The target is a type II toxin-antitoxin system RelE/ParE family toxin from Comamonadaceae, possibly a single domain of it.

Target sequence: MPCHVTWRPHALEQLAELVERIAAHDFAAARRLHDDLWQAPDPLTKDPMVVHKPSPFVEGQREIVVRPAYIVLYELDEVTKTATVTAVYHARQQRP

Starting antibody Fv, numbered sequentially along each chain: VH: DVQLQESGPGLVKPSQSLSLTCSVTGYSITRGKVWSWIRQFPGNKLEWMGYIDYDGDTAFNPSLKSRFSITRDTSKNQFFLKLNSVTTEDTATYYCTRGFKYLGYLSFWGQGTSVTVSS VL: DIQLTQTTSSLSASLGDRVTISCRASQDNDTFTNWYQQKPDGTVKLLIYYEYIPWSGVPSRFTASGSGRDYSLAISNLEQEDIATYFCQQLNNGVTTFGGGTKLEIK

Co-folded model of the target and the binder:
């Protein structure tokens, strides 16, 4: 059974804050960034064999790199088949 | 957690001023976001009145006459609505909110405070 | 200067039903439509932002869609807790506008 993806409230807030900075100047670019980050964990819903690298900073979590420097962190619970997005950030600006 | 709570008088006489306070906990009003006043009339219509942002800049609903101001006290983490020369048409439930300036959604709302303008 | 119209001001439905609440913008602008739930006690919560993304804690039975000027909120498998008034909202040129609201009652 493919994974379900859920998002922690903090991760949704971080997503919005990253996109908000772009939206101040370029709404179309902000929309594209939002969609890229929101959709980043989607392969987990279709193929449970998709493997992302472990986070170098948060034990037990994996990271999805989006564009050159955006990071989507998640925890995978293989028993419940749930991937929980825990953080979204720009690697040069903020770490979890 | 972020919480917003409105306070102020429940009853105000016509021609007087209405002053409301929004007290914010869990997030500094200077850190980011916009801090807005929304009112809801009898009959459920919602009206955005305006905001003060994290830099202290304000924006107001252009369809409203300039009978009100929005200010803040950053040392108390509060922002305020003052509406002058009220009439019975200002009877409403007043909400304060935190939202995103450019994305436009209002992620946190106070519980609302009912204000009646009556003799 | 944008108006959001929710032509249905009140809906009555049964537990387990699916309902759709409509919202139409007076112009097709490059913006997002958001949805709010107001419970009978006056409590207001964000349900949907960015046209289709559920906010934290929102059940999957709430979905939203739309394009151009026409937007909708769908609620499937209606539960008693869904008794509320639902508002659409947009930000256009720095101005926040709400729809007139749709009150949902469950028989």

Every structure and effect on binding here is computed, and none is measured.

## Design 1

The substitutions are VH p.Tyr102Ser/VL p.Phe32Tyr. In CDR-H3, Tyr102 lies against target Glu20, Ala23 and Ala24, with a backbone hydrogen bond to Glu20. In CDR-L1, Phe32 rests on target Phe27 and Arg31.

Against the running best, still the starting Fv, the variant is predicted to bind far more weakly. It has no reliable placement. Serine may cover the alanines poorly, though either substitution could be responsible.

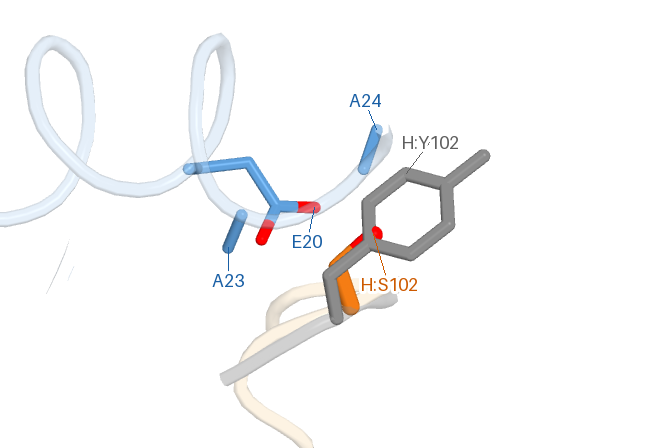
VH p.Tyr102Ser beside target Glu20, Ala23 and Ala24, with the old side chain gray, the new one orange and target residues blue. Each close-up shows one of several predicted models, with close polar atoms joined by dashes; the text goes by what most predictions agree on, which may be fewer bonds.

## Design 2

VH p.Tyr27Phe/VL p.Phe32Val changes a CDR-H1 tyrosine that grazes target Glu17 and the phenylalanine on target Phe27 and Arg31.

The pair appears inconsequential for predicted binding and is dropped. VH Phe27 makes no lasting contact, VL Val32 touches only target Phe27, and VL Asp30 leaves that ring. An aromatic at VL 32 seems dispensable.

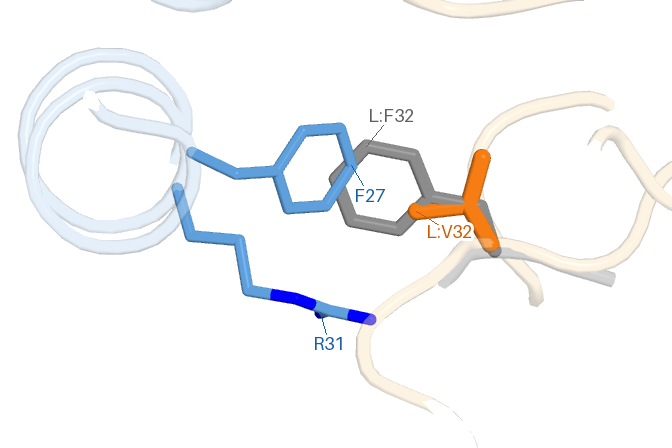
VL p.Phe32Val with target Phe27 and Arg31.

## Design 3

In VH p.Phe100His/VL p.Glu51Ser, the CDR-H3 phenylalanine covers target Ala16, Glu17 and Glu20, and the CDR-L2 glutamate forms a salt bridge with target Arg31.

The computed verdict is strongly detrimental, so neither is kept. The model cannot place the variant with confidence. Polar histidine may suit that helix surface less well, but the lost bridge could also contribute.

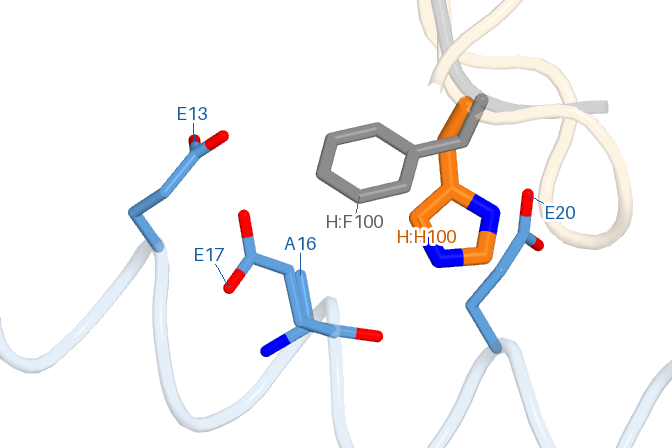
VH p.Phe100His laid onto the earlier design's pose, with target Glu13, Ala16, Glu17 and Glu20.

## Design 4

VL p.Glu51Trp/p.Tyr52Lys replaces two CDR-L2 residues, one bridging to target Arg31 and the other hydrogen-bonding to target Asp35.

On this prediction, the pair would strengthen binding, and it becomes the running best. Neither new residue holds a steady contact. VL framework Tyr49 now touches and hydrogen-bonds to target His34, while VL Asp30 leaves target Phe27 and VL Tyr50 loses its bond to the target Arg31 backbone. Any benefit may therefore be indirect.

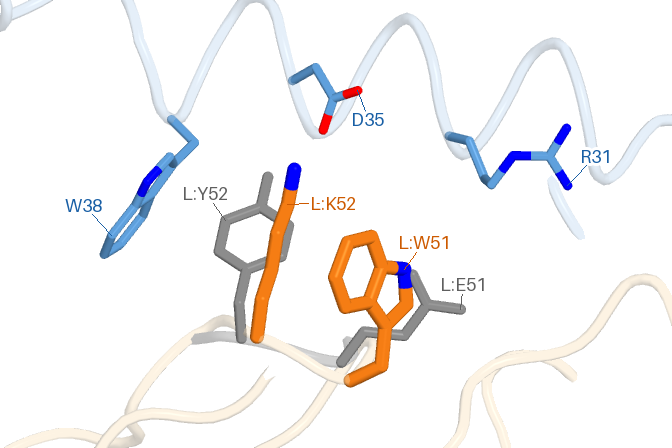
VL p.Glu51Trp/p.Tyr52Lys with target Arg31, Asp35 and Trp38.

## Design 5

VH p.Phe100Asn/p.Tyr102Asn replaces both CDR-H3 rings lying along the target helix from Ala16 to Ala24.

Predicted binding heads sharply downward, and the running best stands. No dependable pose emerges, plausibly because small amides cannot replace the rings' broad nonpolar surface.

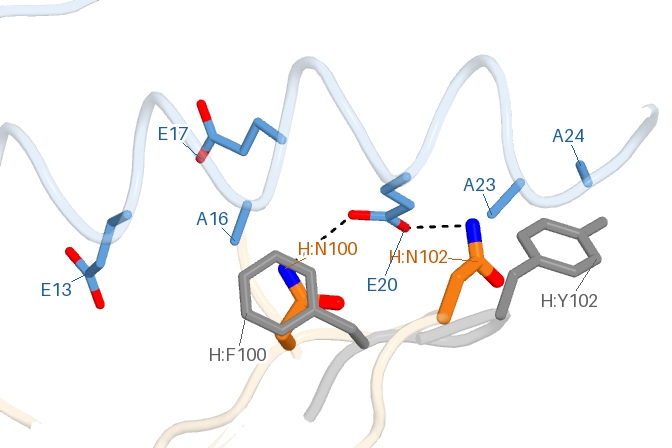
VH p.Phe100Asn/p.Tyr102Asn with target Ala16, Glu17, Glu20, Ala23 and Ala24.

## Design 6

VH p.Lys33Arg/VL p.Asp30Glu preserves both charges. In CDR-H1, Lys33 bridges to target Glu13 and Glu17; in CDR-L1, Asp30 bridges to target Arg31.

Variant and running best are predicted to bind about equally, so nothing carries forward. VH Arg33 pairs only with Glu13, while VL Glu30 keeps its bridge and adds packing and a backbone hydrogen bond with Arg31. Small losses and gains may cancel.

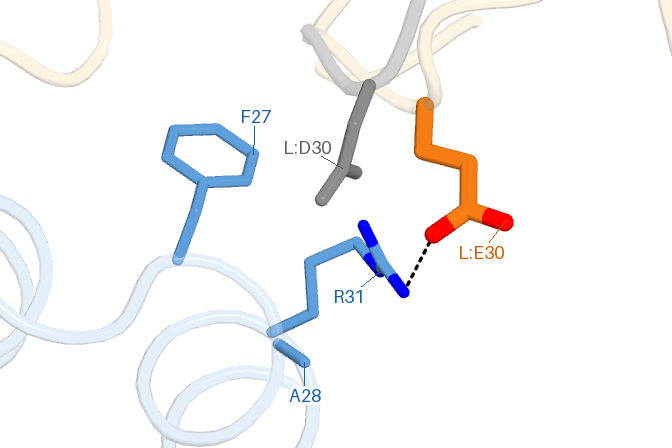
VL p.Asp30Glu with target Phe27, Ala28 and Arg31.

## Design 7

VH p.Tyr102Asn/VL p.Tyr49Trp changes the tyrosine over target Glu20, Ala23 and Ala24 and the one bonded to target His34.

The pair appears highly detrimental to modelled binding and is dropped. VH Asn102 keeps the same partners. VL Trp49 touches target Leu15, Ala16 and His34 without the hydrogen bond, and VL Tyr50 packs less against target Asp35. Contacts alone hardly explain the drop, though asparagine presumably buries less surface.

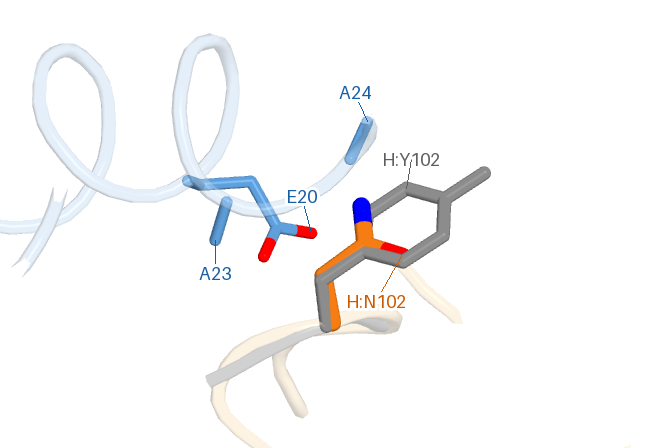
VH p.Tyr102Asn with target Glu20, Ala23 and Ala24.

## Design 8

VH p.Lys33Tyr/p.Tyr102Lys/VL p.Ile53Tyr alters the lysine bridging target Glu13 and Glu17, the ring over target Glu20, Ala23 and Ala24, and a CDR-L2 isoleucine against target His34 and Trp38.

The predicted verdict is heavily detrimental, and none is kept. VH Tyr33 offers only a hydrogen bond to Glu17, and VH Lys102 misses Ala23. VL Tyr53 retains its packing and bonds to target Asp35, which VL Tyr50 releases. The VH losses are plausible causes, but are not isolated.

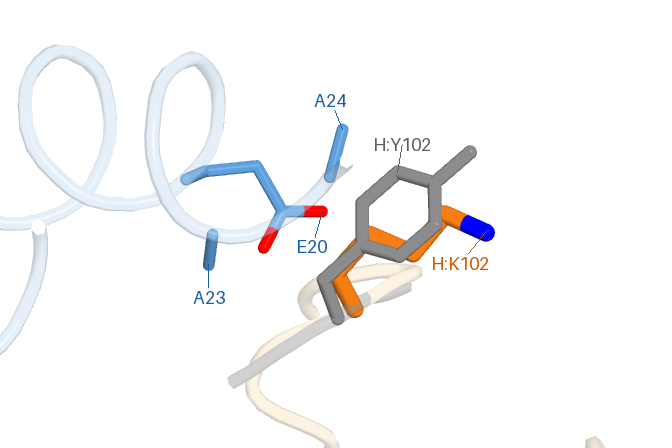
VH p.Tyr102Lys with target Glu20, Ala23 and Ala24.

## Design 9

VH p.Arg98Asn/p.Lys101His changes two CDR-H3 residues. Arg98 bridges to target Glu13, and Lys101 makes a backbone hydrogen bond with target Glu20.

On this prediction, binding would be much weaker, leaving the running best in place. The variant's position is uncertain. Removing two positive charges beside a glutamate-rich helix may be the cost.

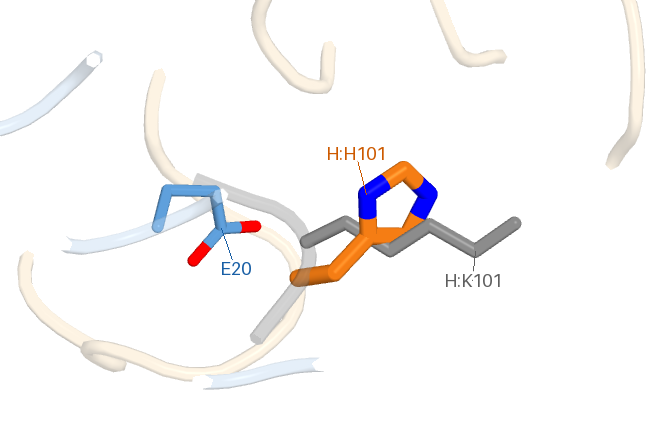
VH p.Lys101His with target Glu20.

## Design 10

The substitutions are VH p.Ser107Tyr/VL p.Tyr50His/p.Ile53Phe. Ser107 in CDR-H3 brushes target Glu13. In CDR-L2, Tyr50 touches target Arg31, His34 and Asp35, hydrogen-bonding to the last, and Ile53 meets target His34 and Trp38.

Predicted binding moves upward, and all three enter the running best. VH Tyr107 lies against Glu13 and bonds to it, while VH Lys33 settles against target Glu13 and Glu17. VL His50 has no stable contact, and VL Phe53 keeps both partners. A ring may suit these aromatic neighbors, though credit cannot be divided.

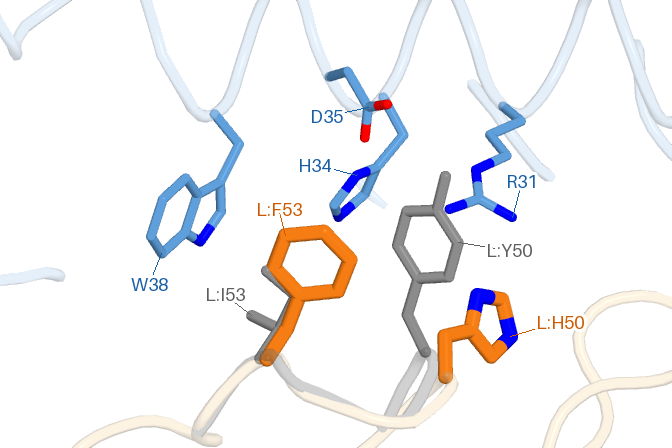
VL p.Tyr50His/p.Ile53Phe with target Arg31, His34, Asp35 and Trp38.

## Design 11

VH p.Arg98Ile/VL p.Pro54Met replaces the arginine bridging target Glu13 and a CDR-L2 proline that skims target Leu12 and Trp38.

The variant is predicted to bind much like the running best, which stays. VH Ile98 makes no steady contact, VH Lys33 packs less against target Glu17, and VL Met54 remains peripheral. The bridge seems expendable here, perhaps because VH Lys33 and Tyr107 still engage Glu13.

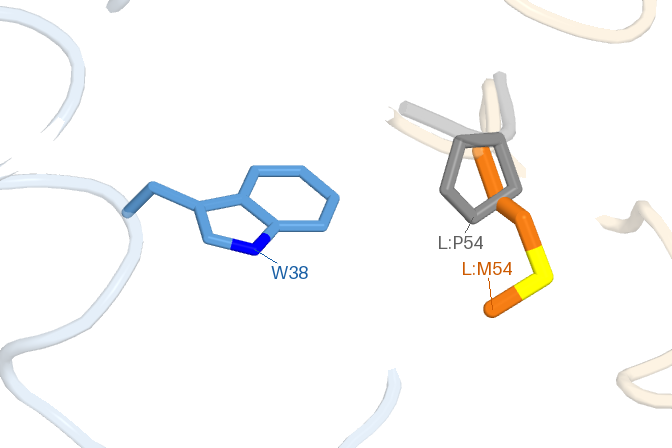
VL p.Pro54Met with target Trp38.

## Design 12

VH p.Tyr107Ser/VL p.Tyr49Ile replaces the tyrosines that touch and hydrogen-bond to target Glu13 and His34, respectively.

The pair appears inconsequential for computed binding and is not kept. VH Ser107 loses Glu13, and VH Lys33 loses its packing. VL Ile49 meets target His34 and Trp38, while VL Asp30 and Phe32 gain target contacts. These may compensate, or neither tyrosine may matter much.

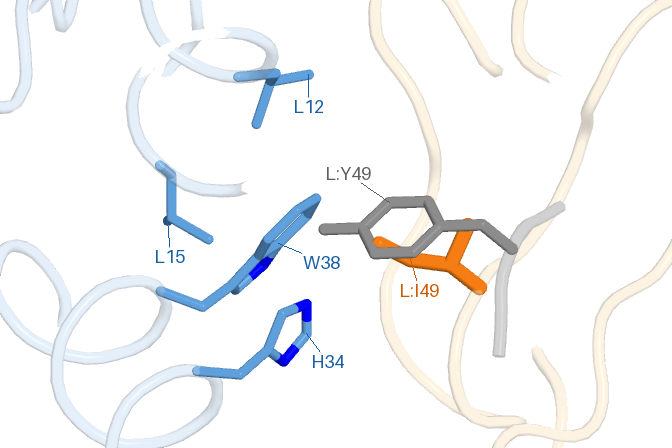
VL p.Tyr49Ile with target Leu12, Leu15, His34 and Trp38.

## Design 13

VH p.Phe100Tyr/VL p.Phe32Val/p.Tyr49Phe changes the rings on target Ala16, Glu17 and Glu20, on target Phe27, and on target His34, respectively.

The modelled verdict is severely detrimental, so the running best stands. VH Tyr100 adds a hydrogen bond to the target Glu13 backbone, but the pose shifts and VH Lys33 loses its Glu13 bridge. VL Val32 only grazes Phe27, and VL Phe49 touches target Leu12 and His34 without bonding. Since Design 2 tolerates Val32, the added hydroxyl at VH 100 is one suspect.

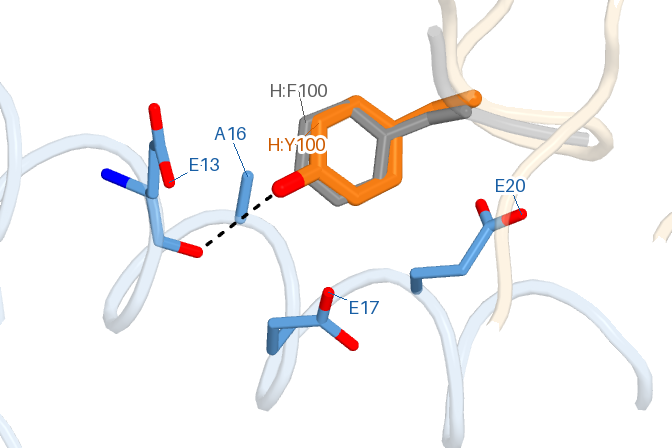
VH p.Phe100Tyr with target Glu13, Ala16, Glu17 and Glu20.

## Design 14

VH p.Arg98Lys/p.Tyr107Leu/VL p.Ser56Ile changes two partners of target Glu13 and a CDR-L2 serine that touches target Pro9 and bonds to the target Trp7 backbone.

On this prediction, binding would be weaker, and all three are dropped. Neither new VH residue holds Glu13, and VH Lys33 loses its bridge there too. VL Ile56 touches target Pro9 and Leu12 but forfeits the bond. Losing all three Glu13 partners may cost more than losing one.

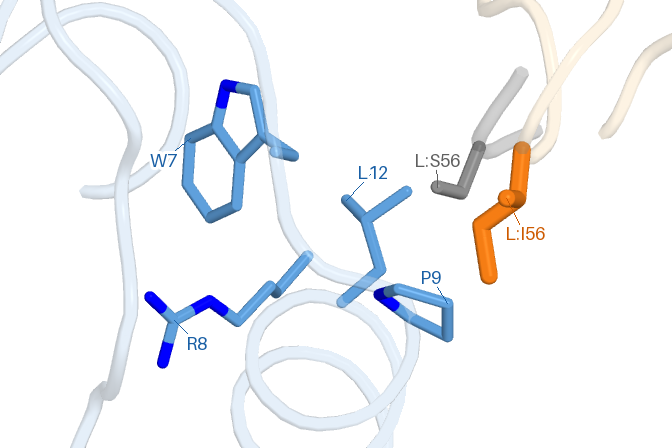
VL p.Ser56Ile with target Trp7, Arg8, Pro9 and Leu12.

## Design 15

In VL p.Phe32Arg/p.Trp51Asp, Phe32 rests on target Phe27, and Trp51 by now leans on target Arg31.

The predicted direction is upward, making this the running best. VL Arg32 lies against both residues despite sharing Arg31's charge, while VL Asp51 has no lasting contact. The long side chain may pack well, with nearby acids easing repulsion, but the contacts do not settle the cause.

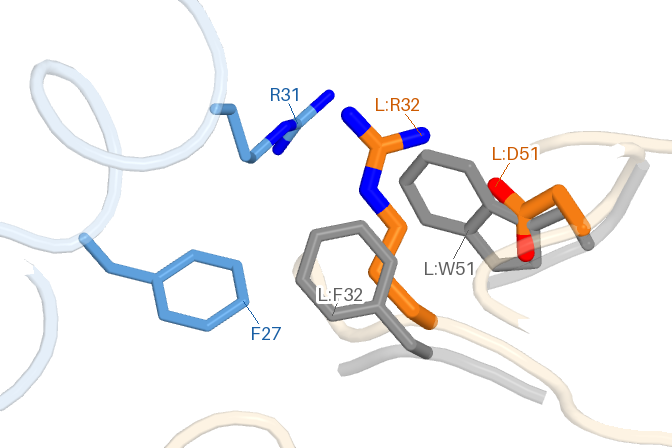
VL p.Phe32Arg/p.Trp51Asp with target Phe27 and Arg31.

## Design 16

VH p.Tyr27Val/VL p.Arg32Lys changes the tyrosine grazing target Glu13 and Glu17 and the arginine on target Phe27 and Arg31.

Predicted binding matches the running best closely, and the pair is not kept. VH Val27 makes no steady contact. VL Lys32 keeps arginine's partners, and VL His50 now reaches both. Either long basic residue seems to serve.

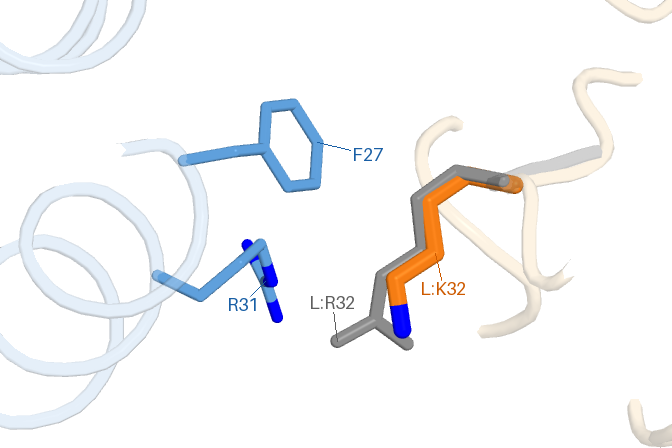
VL p.Arg32Lys with target Phe27 and Arg31.

## What the predictions favor

Design 15 is the overall best, with a confidently modelled interface and far stronger predicted binding than the start. It carries VH p.Ser107Tyr/VL p.Phe32Arg/p.Tyr50His/p.Glu51Asp/p.Tyr52Lys/p.Ile53Phe.

Final sequences: VH: DVQLQESGPGLVKPSQSLSLTCSVTGYSITRGKVWSWIRQFPGNKLEWMGYIDYDGDTAFNPSLKSRFSITRDTSKNQFFLKLNSVTTEDTATYYCTRGFKYLGYLYFWGQGTSVTVSS VL: DIQLTQTTSSLSASLGDRVTISCRASQDNDTRTNWYQQKPDGTVKLLIYHDKFPWSGVPSRFTASGSGRDYSLAISNLEQEDIATYFCQQLNNGVTTFGGGTKLEIK

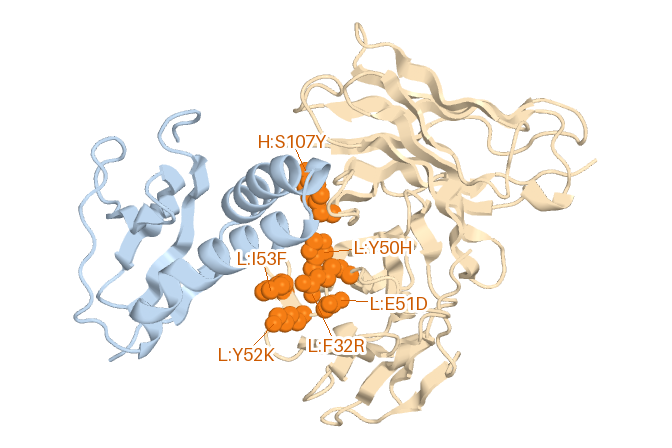
The final complex, with the target pale blue, the binder pale orange and side chains differing from the start as orange spheres.

The predictions favor CDR-H3 covering the target helix from Ala16 to Ala24 with VH Phe100, Tyr102 and Leu103, while VH 101 to 103 make backbone hydrogen bonds with target Glu20. Target Glu13 and Glu17 suit basic and hydrogen-bonding partners, here VH Lys33, Arg98 and Tyr107.

VL looks more permissive. The favored arrangement has an acid at VL 30 for target Arg31 and a long basic residue at VL 32 against target Phe27. Aromatic VL Tyr49 and Phe53 cover target His34 and Trp38, VL Trp55 meets target Leu12, and VL Ser56 bonds to the target Trp7 backbone. VL 50 to 52 need no steady contact.

The predictions argue against removing several Glu13 partners together, and above all against replacing VH Phe100 or Tyr102: every design that does so fares far worse, although none tests either position alone.